# Mutations in a helical minibinder against a TGS domain-containing protein

The site on this TGS domain-containing protein posed a problem of mixed chemistry. Its strands and loops placed aromatic and aliphatic groups among basic and acidic side chains, so a binder had to cover nonpolar surface without leaving charges buried and unpaired. All structures and binding effects reported here were predicted by computation, and none was measured.

Target sequence, possibly one domain of the protein: MRQSIFHFLDIIRTYSKVPGKKPEFNNPFALKKGTTVSEMARAVHKDFVEKFKYARVWRKDSLYQGQSVNRDFVLEDGDVVELHI

Starting 75-residue minibinder: GSEEELSEEDKLANKQFNKLMSGKYKERFFALNKALLIIIKEGGDSEEAEAMEEAIYKEIDELWEEVEKEVENES

The starting design had no reliable binding pose and served as the first lead. Each trial mutated the current lead and was compared with it.

## 1. A13K and F30Y

Binder Ala13 in helix 1 and Phe30 in helix 2, neither with assignable contacts, became lysine and tyrosine. The pair decreased the binder's predicted affinity. The pose remained uncertain, leaving no structural explanation.

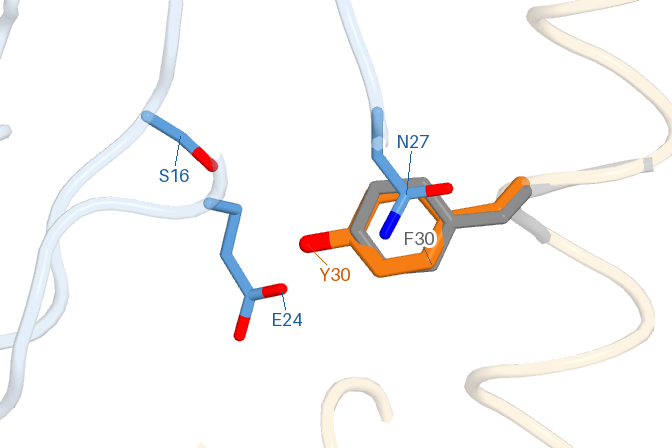
F30Y near target Ser16, Glu24 and Asn27, with the old binder overlaid on the new pose (old side chain gray, new orange, target residues blue). These views use one predicted model apiece and draw its polar contacts as dashes; some don't hold up in repeat predictions, and the text doesn't count them.

## 2. N33Q and L37F

Binder Asn33 and Leu37, in helix 2 and also without defined partners, were both enlarged. With these mutations, the modelled association seemed to deteriorate. Again, no dependable pose emerged.

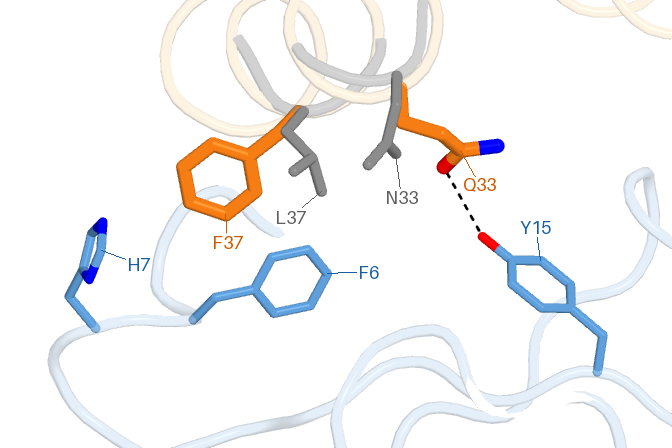
N33Q and L37F, overlaid on the new pose, with target Phe6, His7 and Tyr15.

## 3. K26E and F29T

In binder helix 2, the charge of Lys26 was reversed and Phe29 lost its ring; their contacts were unknown. Predicted binding fell below that of the current lead. The pose was still unresolved, and the starting design was kept.

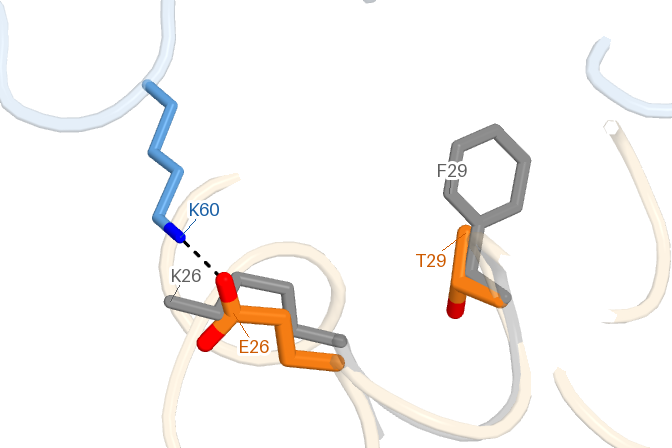
K26E and F29T, overlaid on the new pose, with target Lys60.

## 4. S2P and D10E

Ser2 in the binder's N-terminal loop became proline, and Asp10 in helix 1 was lengthened to glutamate. Neither had established partners. Together, the mutations increased predicted affinity, and both were carried forward.

A credible pose appeared, with binder Glu10 against target Gly20 and Pro2 making no steady contact. The extra methylene may have helped helix 1 reach the target loop, and glutamate also favors helices more than aspartate does. Neither mutation was tested alone.

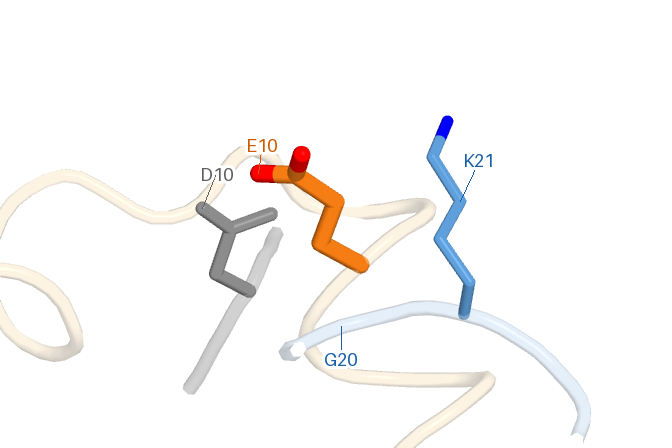
D10E with target Gly20 and Lys21.

## 5. L37D

Binder Leu37, which packed against target Asp77, became aspartate. The modelled association seemed to hold, and the lead was unchanged. The new carboxylate lay close to the like charge of Asp77, so the contacts did not explain this tolerance.

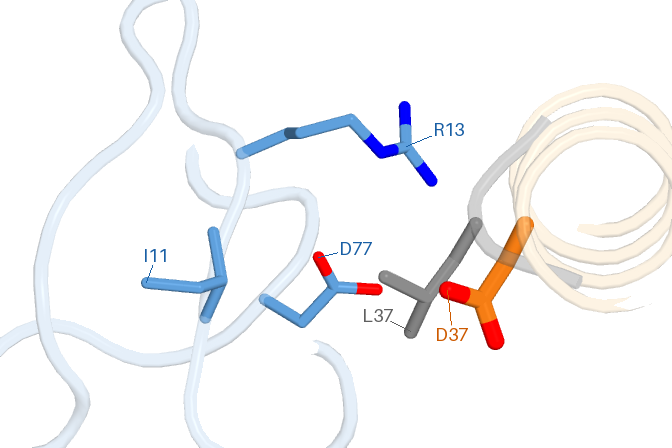
L37D with target Ile11, Arg13 and Asp77.

## 6. F30Y and I40S

In binder helix 2, Phe30 rested on target Arg59 and Lys60, and Ile40 on target Arg13. They became tyrosine and serine. Predicted binding improved greatly, making this variant the current lead.

Tyr30 extended the packing to target Gly78. Target Arg13 formed hydrogen bonds with binder Ser40 and the Leu36 backbone, and a salt bridge with binder Glu53. Binder Lys41 also reached target Leu9. A smaller, polar residue at 40 plausibly let the arginine find these partners, although credit could not be divided. F30Y had been part of an unfavorable pair in trial 1, on a different background.

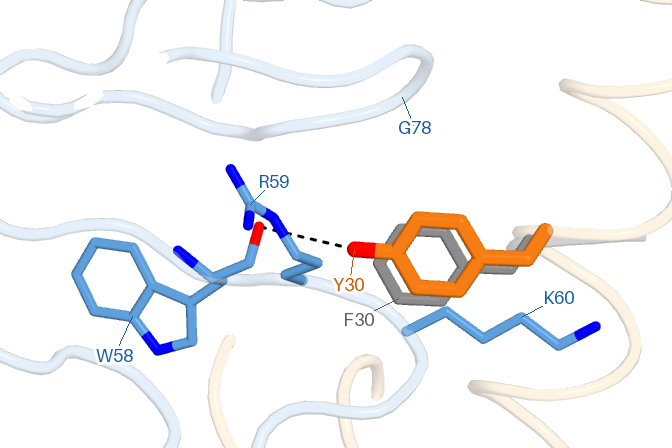
F30Y with target Trp58, Arg59, Lys60 and Gly78.

## 7. F17M

Phe17 in binder helix 1, which contacted target Lys17, Pro23, Trp58 and Val80, became methionine. This single mutation sharply increased predicted affinity and was retained.

Met17 kept the same partners, but its surroundings adjusted. Binder Asn18 gained a hydrogen bond to target Trp58, Glu10 moved from target Gly20 to Pro19, and Ala13 moved from target Lys21 to Gly20. Binder Lys26 lost a hydrogen bond to the target Lys60 backbone. A flexible, unbranched side chain probably fitted this largely nonpolar patch better than a rigid ring, letting the helix settle.

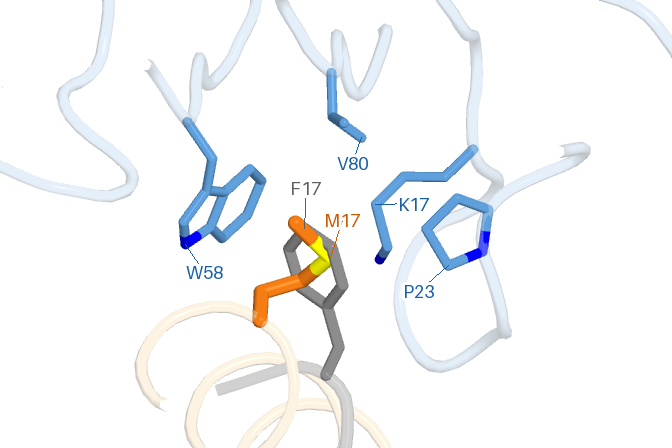
F17M with target Lys17, Pro23, Trp58 and Val80.

## 8. Y30E and Y57D

Binder Tyr30 packed on target Lys60 and Gly78 and hydrogen-bonded to their backbones, while Tyr57 in helix 3 touched target Pro28. Both became acidic. The modelled association seemed to improve, and the variant became the current lead.

Glu30 formed a salt bridge with target Lys60, whereas Asp57 had no steady contact. Binder Leu36 and Leu37 gained packing on target Arg13, and Leu37 also on Ile12. Arg13 lost its polar bonds to binder Ser40 and Glu53, and binder Leu20 left target Phe25. The new charge pair and helix 2 packing may have outweighed these losses, though neither mutation was isolated.

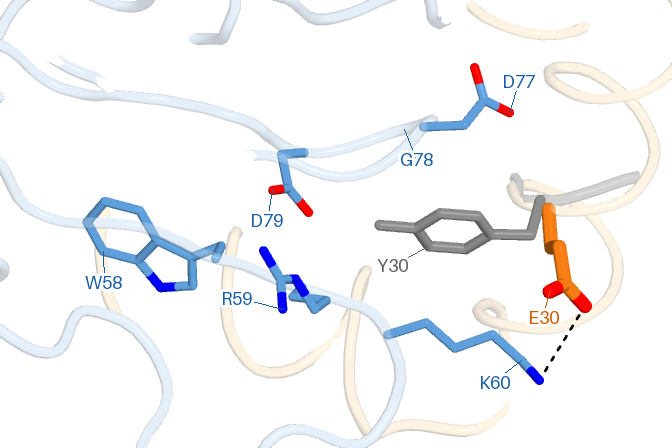
Y30E with target Trp58, Arg59, Lys60, Asp77, Gly78 and Asp79.

## 9. K26R

Binder Lys26, which packed on target Lys60 and Asp61 and formed a salt bridge with the latter, became arginine. Predicted binding held steady, and lysine was kept. Arg26 preserved the salt bridge and the Lys60 contact, suggesting that either long cation could serve.

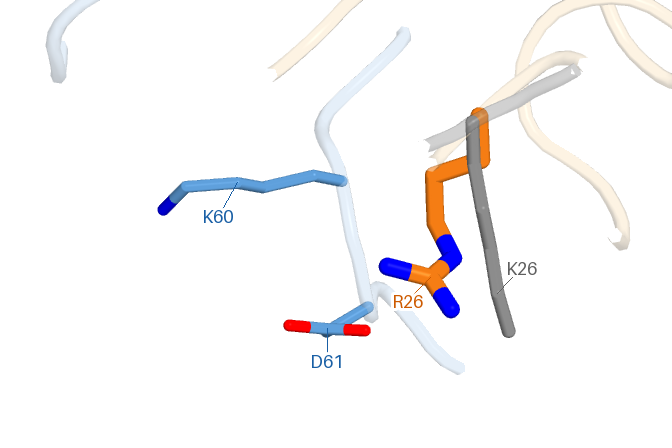
K26R with target Lys60 and Asp61.

## 10. E9Y and E30L

Binder Glu9, lying against target Gly20, became tyrosine, and Glu30, paired with target Lys60, became leucine. The mutations greatly decreased predicted affinity.

Tyr9 only grazed Gly20. Leu30 still packed on Lys60 but could not complement its charge, and binder Leu37 lost target Ile12. The missing salt bridge was a likely cause, though the weaker loop contact may have contributed.

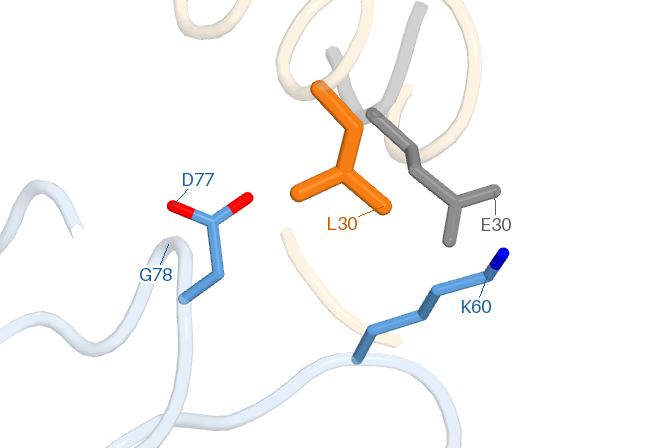
E30L with target Lys60, Asp77 and Gly78.

## 11. S40E and I60L

Binder Ser40, in marginal contact with target Ile11 and Arg13, became glutamate. Ile60 in binder helix 3, packed on target Phe25, became leucine. The modelled association seemed to weaken, and the lead stood.

Glu40 formed a salt bridge with Arg13, and Leu60 stayed on Phe25. Binder Leu37 gained target Phe8 but lost Ile12. The longer residue at 40 may have displaced helix 2, or leucine may have fitted Phe25 less well. An added salt bridge was not enough to offset the cost.

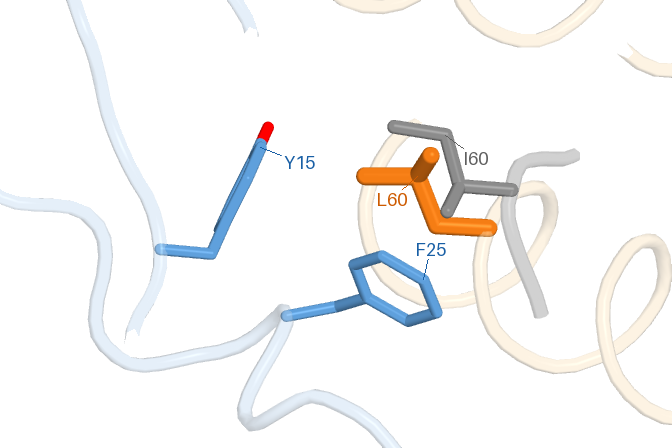
I60L with target Tyr15 and Phe25.

## 12. N14M and M17L

Binder Asn14, against target Trp58, became methionine. Met17, spanning target Lys17, Pro23, Trp58 and Val80, became leucine. Predicted binding deteriorated sharply relative to the current lead.

The pose shifted. Met14 still touched Trp58, but Leu17 reached only Trp58 and Val80. Binder Phe29 lost target Tyr15, and Leu37 lost target Ile11 and Ile12. Leucine's shorter reach, added bulk at 14, or both may have unseated the binder.

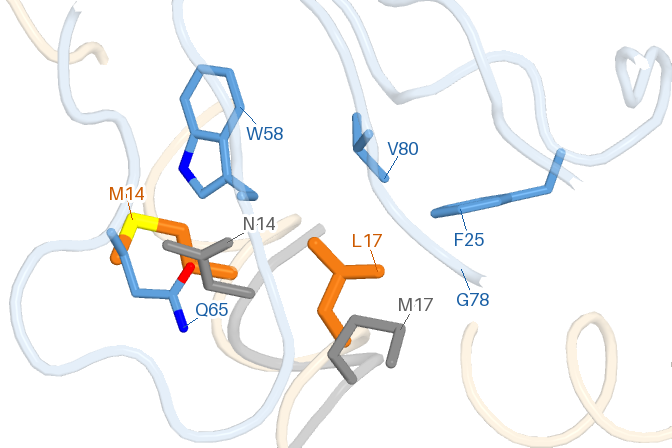
N14M and M17L, overlaid on the new pose, with target Phe25, Trp58, Gln65, Gly78 and Val80.

## 13. G1A

The binder's N-terminal Gly1, which had no steady target contact, became alanine. The mutation left predicted affinity essentially unaltered and was not adopted. Ala1 also lacked a stable partner, consistent with a terminus outside the interface.

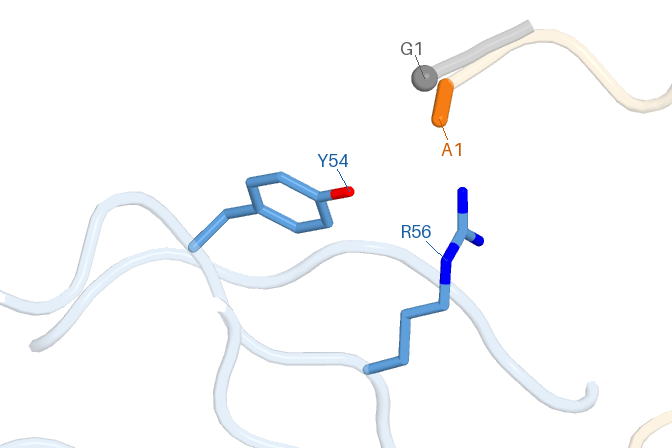
G1A with target Tyr54 and Arg56.

## 14. E9L and W64E

Binder Glu9, on target Gly20, became leucine. Trp64 in helix 3, which covered target Lys22, Pro23 and Phe25, became glutamate. The modelled association seemed to deteriorate severely, and no reliable pose remained. Replacing a broad indole with a charge beside proline and phenylalanine was a plausible cause, although both variants lacking Glu9 fared badly.

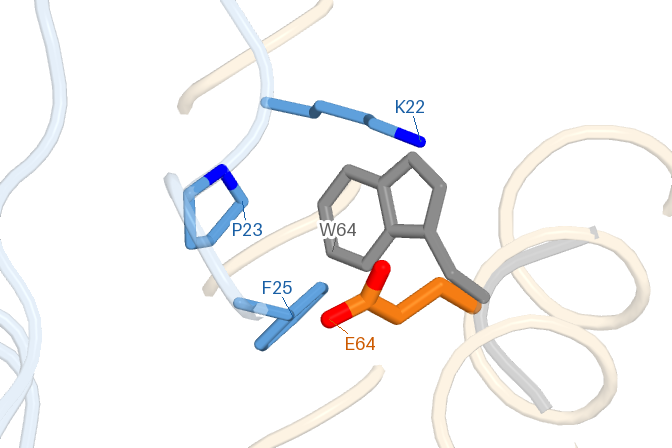
W64E, overlaid on the earlier pose, with target Lys22, Pro23 and Phe25.

## 15. E10L and K26H

Binder Glu10, on target Pro19, became leucine, and Lys26, which contacted target Lys60 and paired with Asp61, became histidine. Predicted binding fell far below the current lead, and the pose became uncertain. Histidine, shorter and mostly neutral, probably could not maintain the salt bridge that lysine and arginine both made. E10L may have added to the loss.

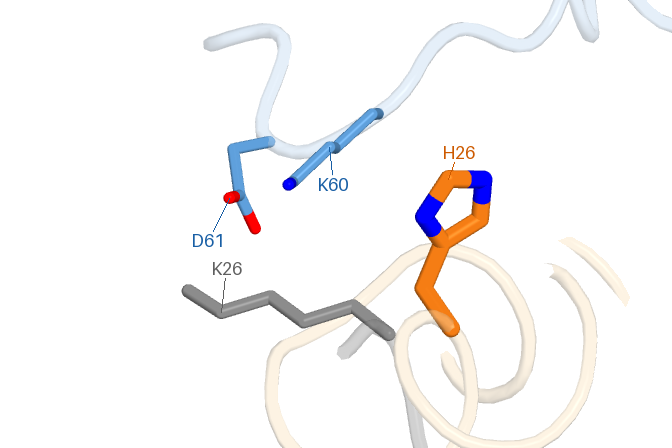
K26H with target Lys60 and Asp61.

## 16. N14W

Binder Asn14, packed against target Trp58, became tryptophan. This mutation alone greatly decreased predicted affinity.

Trp14 touched target Arg56 and Gly66 as well as Trp58, while binder Lys41 lost target Ile11. Broader local contact thus brought no benefit. The large ring may have disturbed the binder's overall seating, in line with the poor result when Met14 was present.

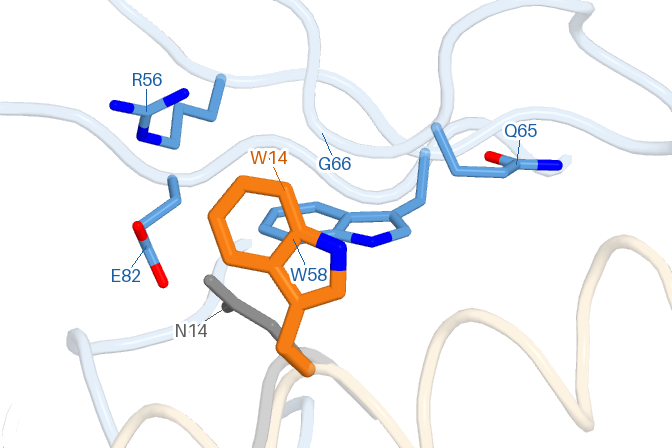
N14W with target Arg56, Trp58, Gln65, Gly66 and Glu82.

## 17. E10Y and F29M

Binder Glu10, on target Pro19, became tyrosine, and Phe29, on target Tyr15 and Phe25, became methionine. The modelled association seemed much weaker, with no dependable pose. Loss of aromatic packing at 29 could account for this, as could removal of an acid near the target's lysine-rich loop, a change shared with trial 15.

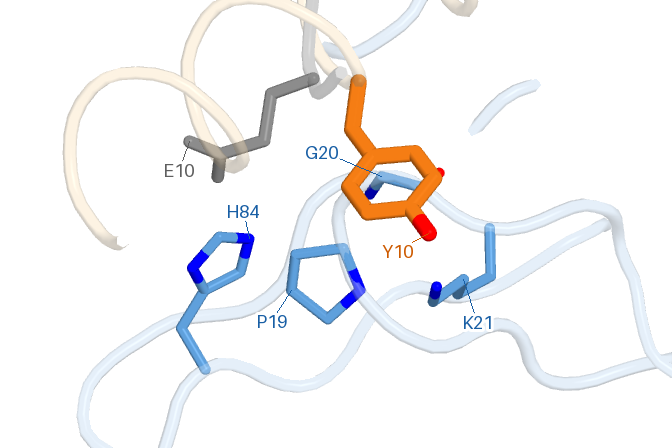
E10Y, overlaid on the earlier pose, with target Pro19, Gly20, Lys21 and His84.

## 18. M17Q and W64Y

Binder Met17, on target Lys17, Pro23, Trp58 and Val80, became glutamine. Trp64, on target Lys22, Pro23 and Phe25, became tyrosine. Predicted binding dropped steeply, and the pose could no longer be assigned. A polar amide likely suited the nonpolar patch poorly, and a smaller ring may have covered less of the loop. The two effects were not separated.

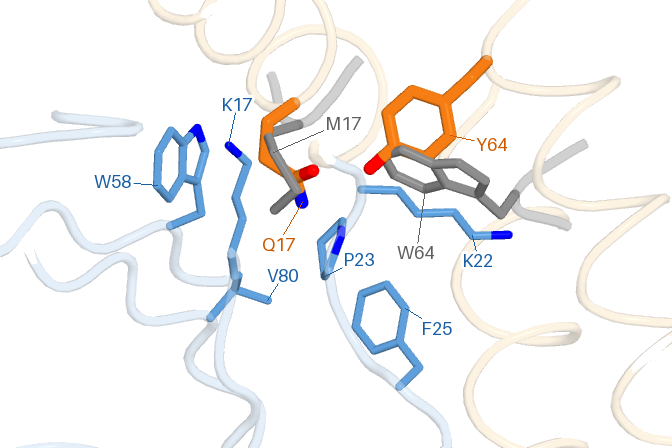
M17Q and W64Y with target Lys17, Lys22, Pro23, Phe25, Trp58 and Val80.

## 19. M17F and E30Y

Binder Met17, in the patch around target Trp58, and Glu30, paired with target Lys60, reverted to earlier aromatic residues. The reversions markedly decreased predicted affinity.

Phe17 kept methionine's partners, and Tyr30 packed on target Arg59, Lys60 and Gly78 without the salt bridge. Binder Ala13 returned from target Gly20 to Lys21, Leu20 regained target Phe25, and Lys26 regained its bond to the target Lys60 backbone. However, binder Glu10 lost target Pro19 and Asn14 lost Trp58. This partly reversed the adjustment in trial 7, supporting the inference that methionine seated helix 1 better.

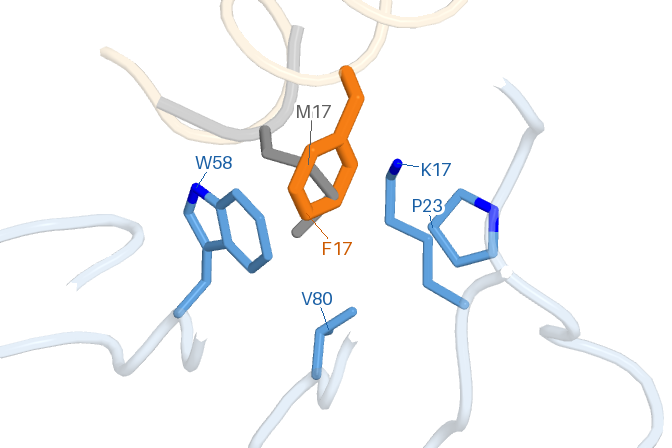
M17F with target Lys17, Pro23, Trp58 and Val80.

## The best design and what the predictions favored

The best design came from trial 8 and carried S2P, D10E, F17M, F30E, I40S and Y57D. It had a confidently modelled interface and far better predicted binding than the start.

Final sequence: GPEEELSEEEKLANKQMNKLMSGKYKERFEALNKALLIISKEGGDSEEAEAMEEAIDKEIDELWEEVEKEVENES

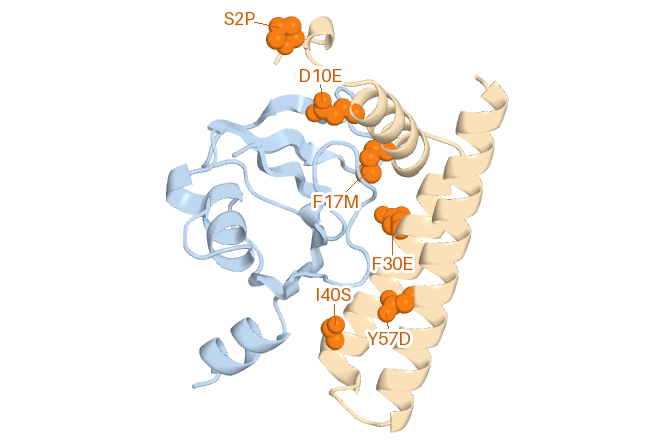
The final complex, with the target pale blue, the binder pale orange and side chains differing from the start as orange spheres.

In binder helix 1, the predictions favored flexible, nonpolar methionine at 17 against target Lys17, Pro23, Trp58 and Val80, and compact asparagine at 14. These two positions had the clearest evidence, from single mutations. Glu9, Glu10 and Ala13 lined the target's Pro19–Gly20 loop. Binder Asn18 and Ser22, both untested, hydrogen-bonded to target Trp58 and Gln65, while the untested Met21 packed on target Trp58, Arg59, Lys60 and Val80 and made a backbone hydrogen bond with Asp61.

In helix 2, they favored complementary charges: lysine or arginine at 26 for target Asp61, and glutamate at 30 for target Lys60. Binder Phe29 and Asn33 engaged target Tyr15, and Leu36, Leu37 and Lys41 lay along the target's Ile11–Arg13 strand, with small serine favored at 40. Binder Phe29 and helix 3 residues Ile60 and Trp64 covered target Phe25, with Trp64 also spanning Lys22 and Pro23.

The predictions argued against bulk at binder position 14 and a rigid ring at 17. On the weaker evidence of paired mutations, they also disfavored leucine or glutamine at 17, loss of the charges at 9, 10, 26 or 30, and replacement of the aromatics at 29 or 64.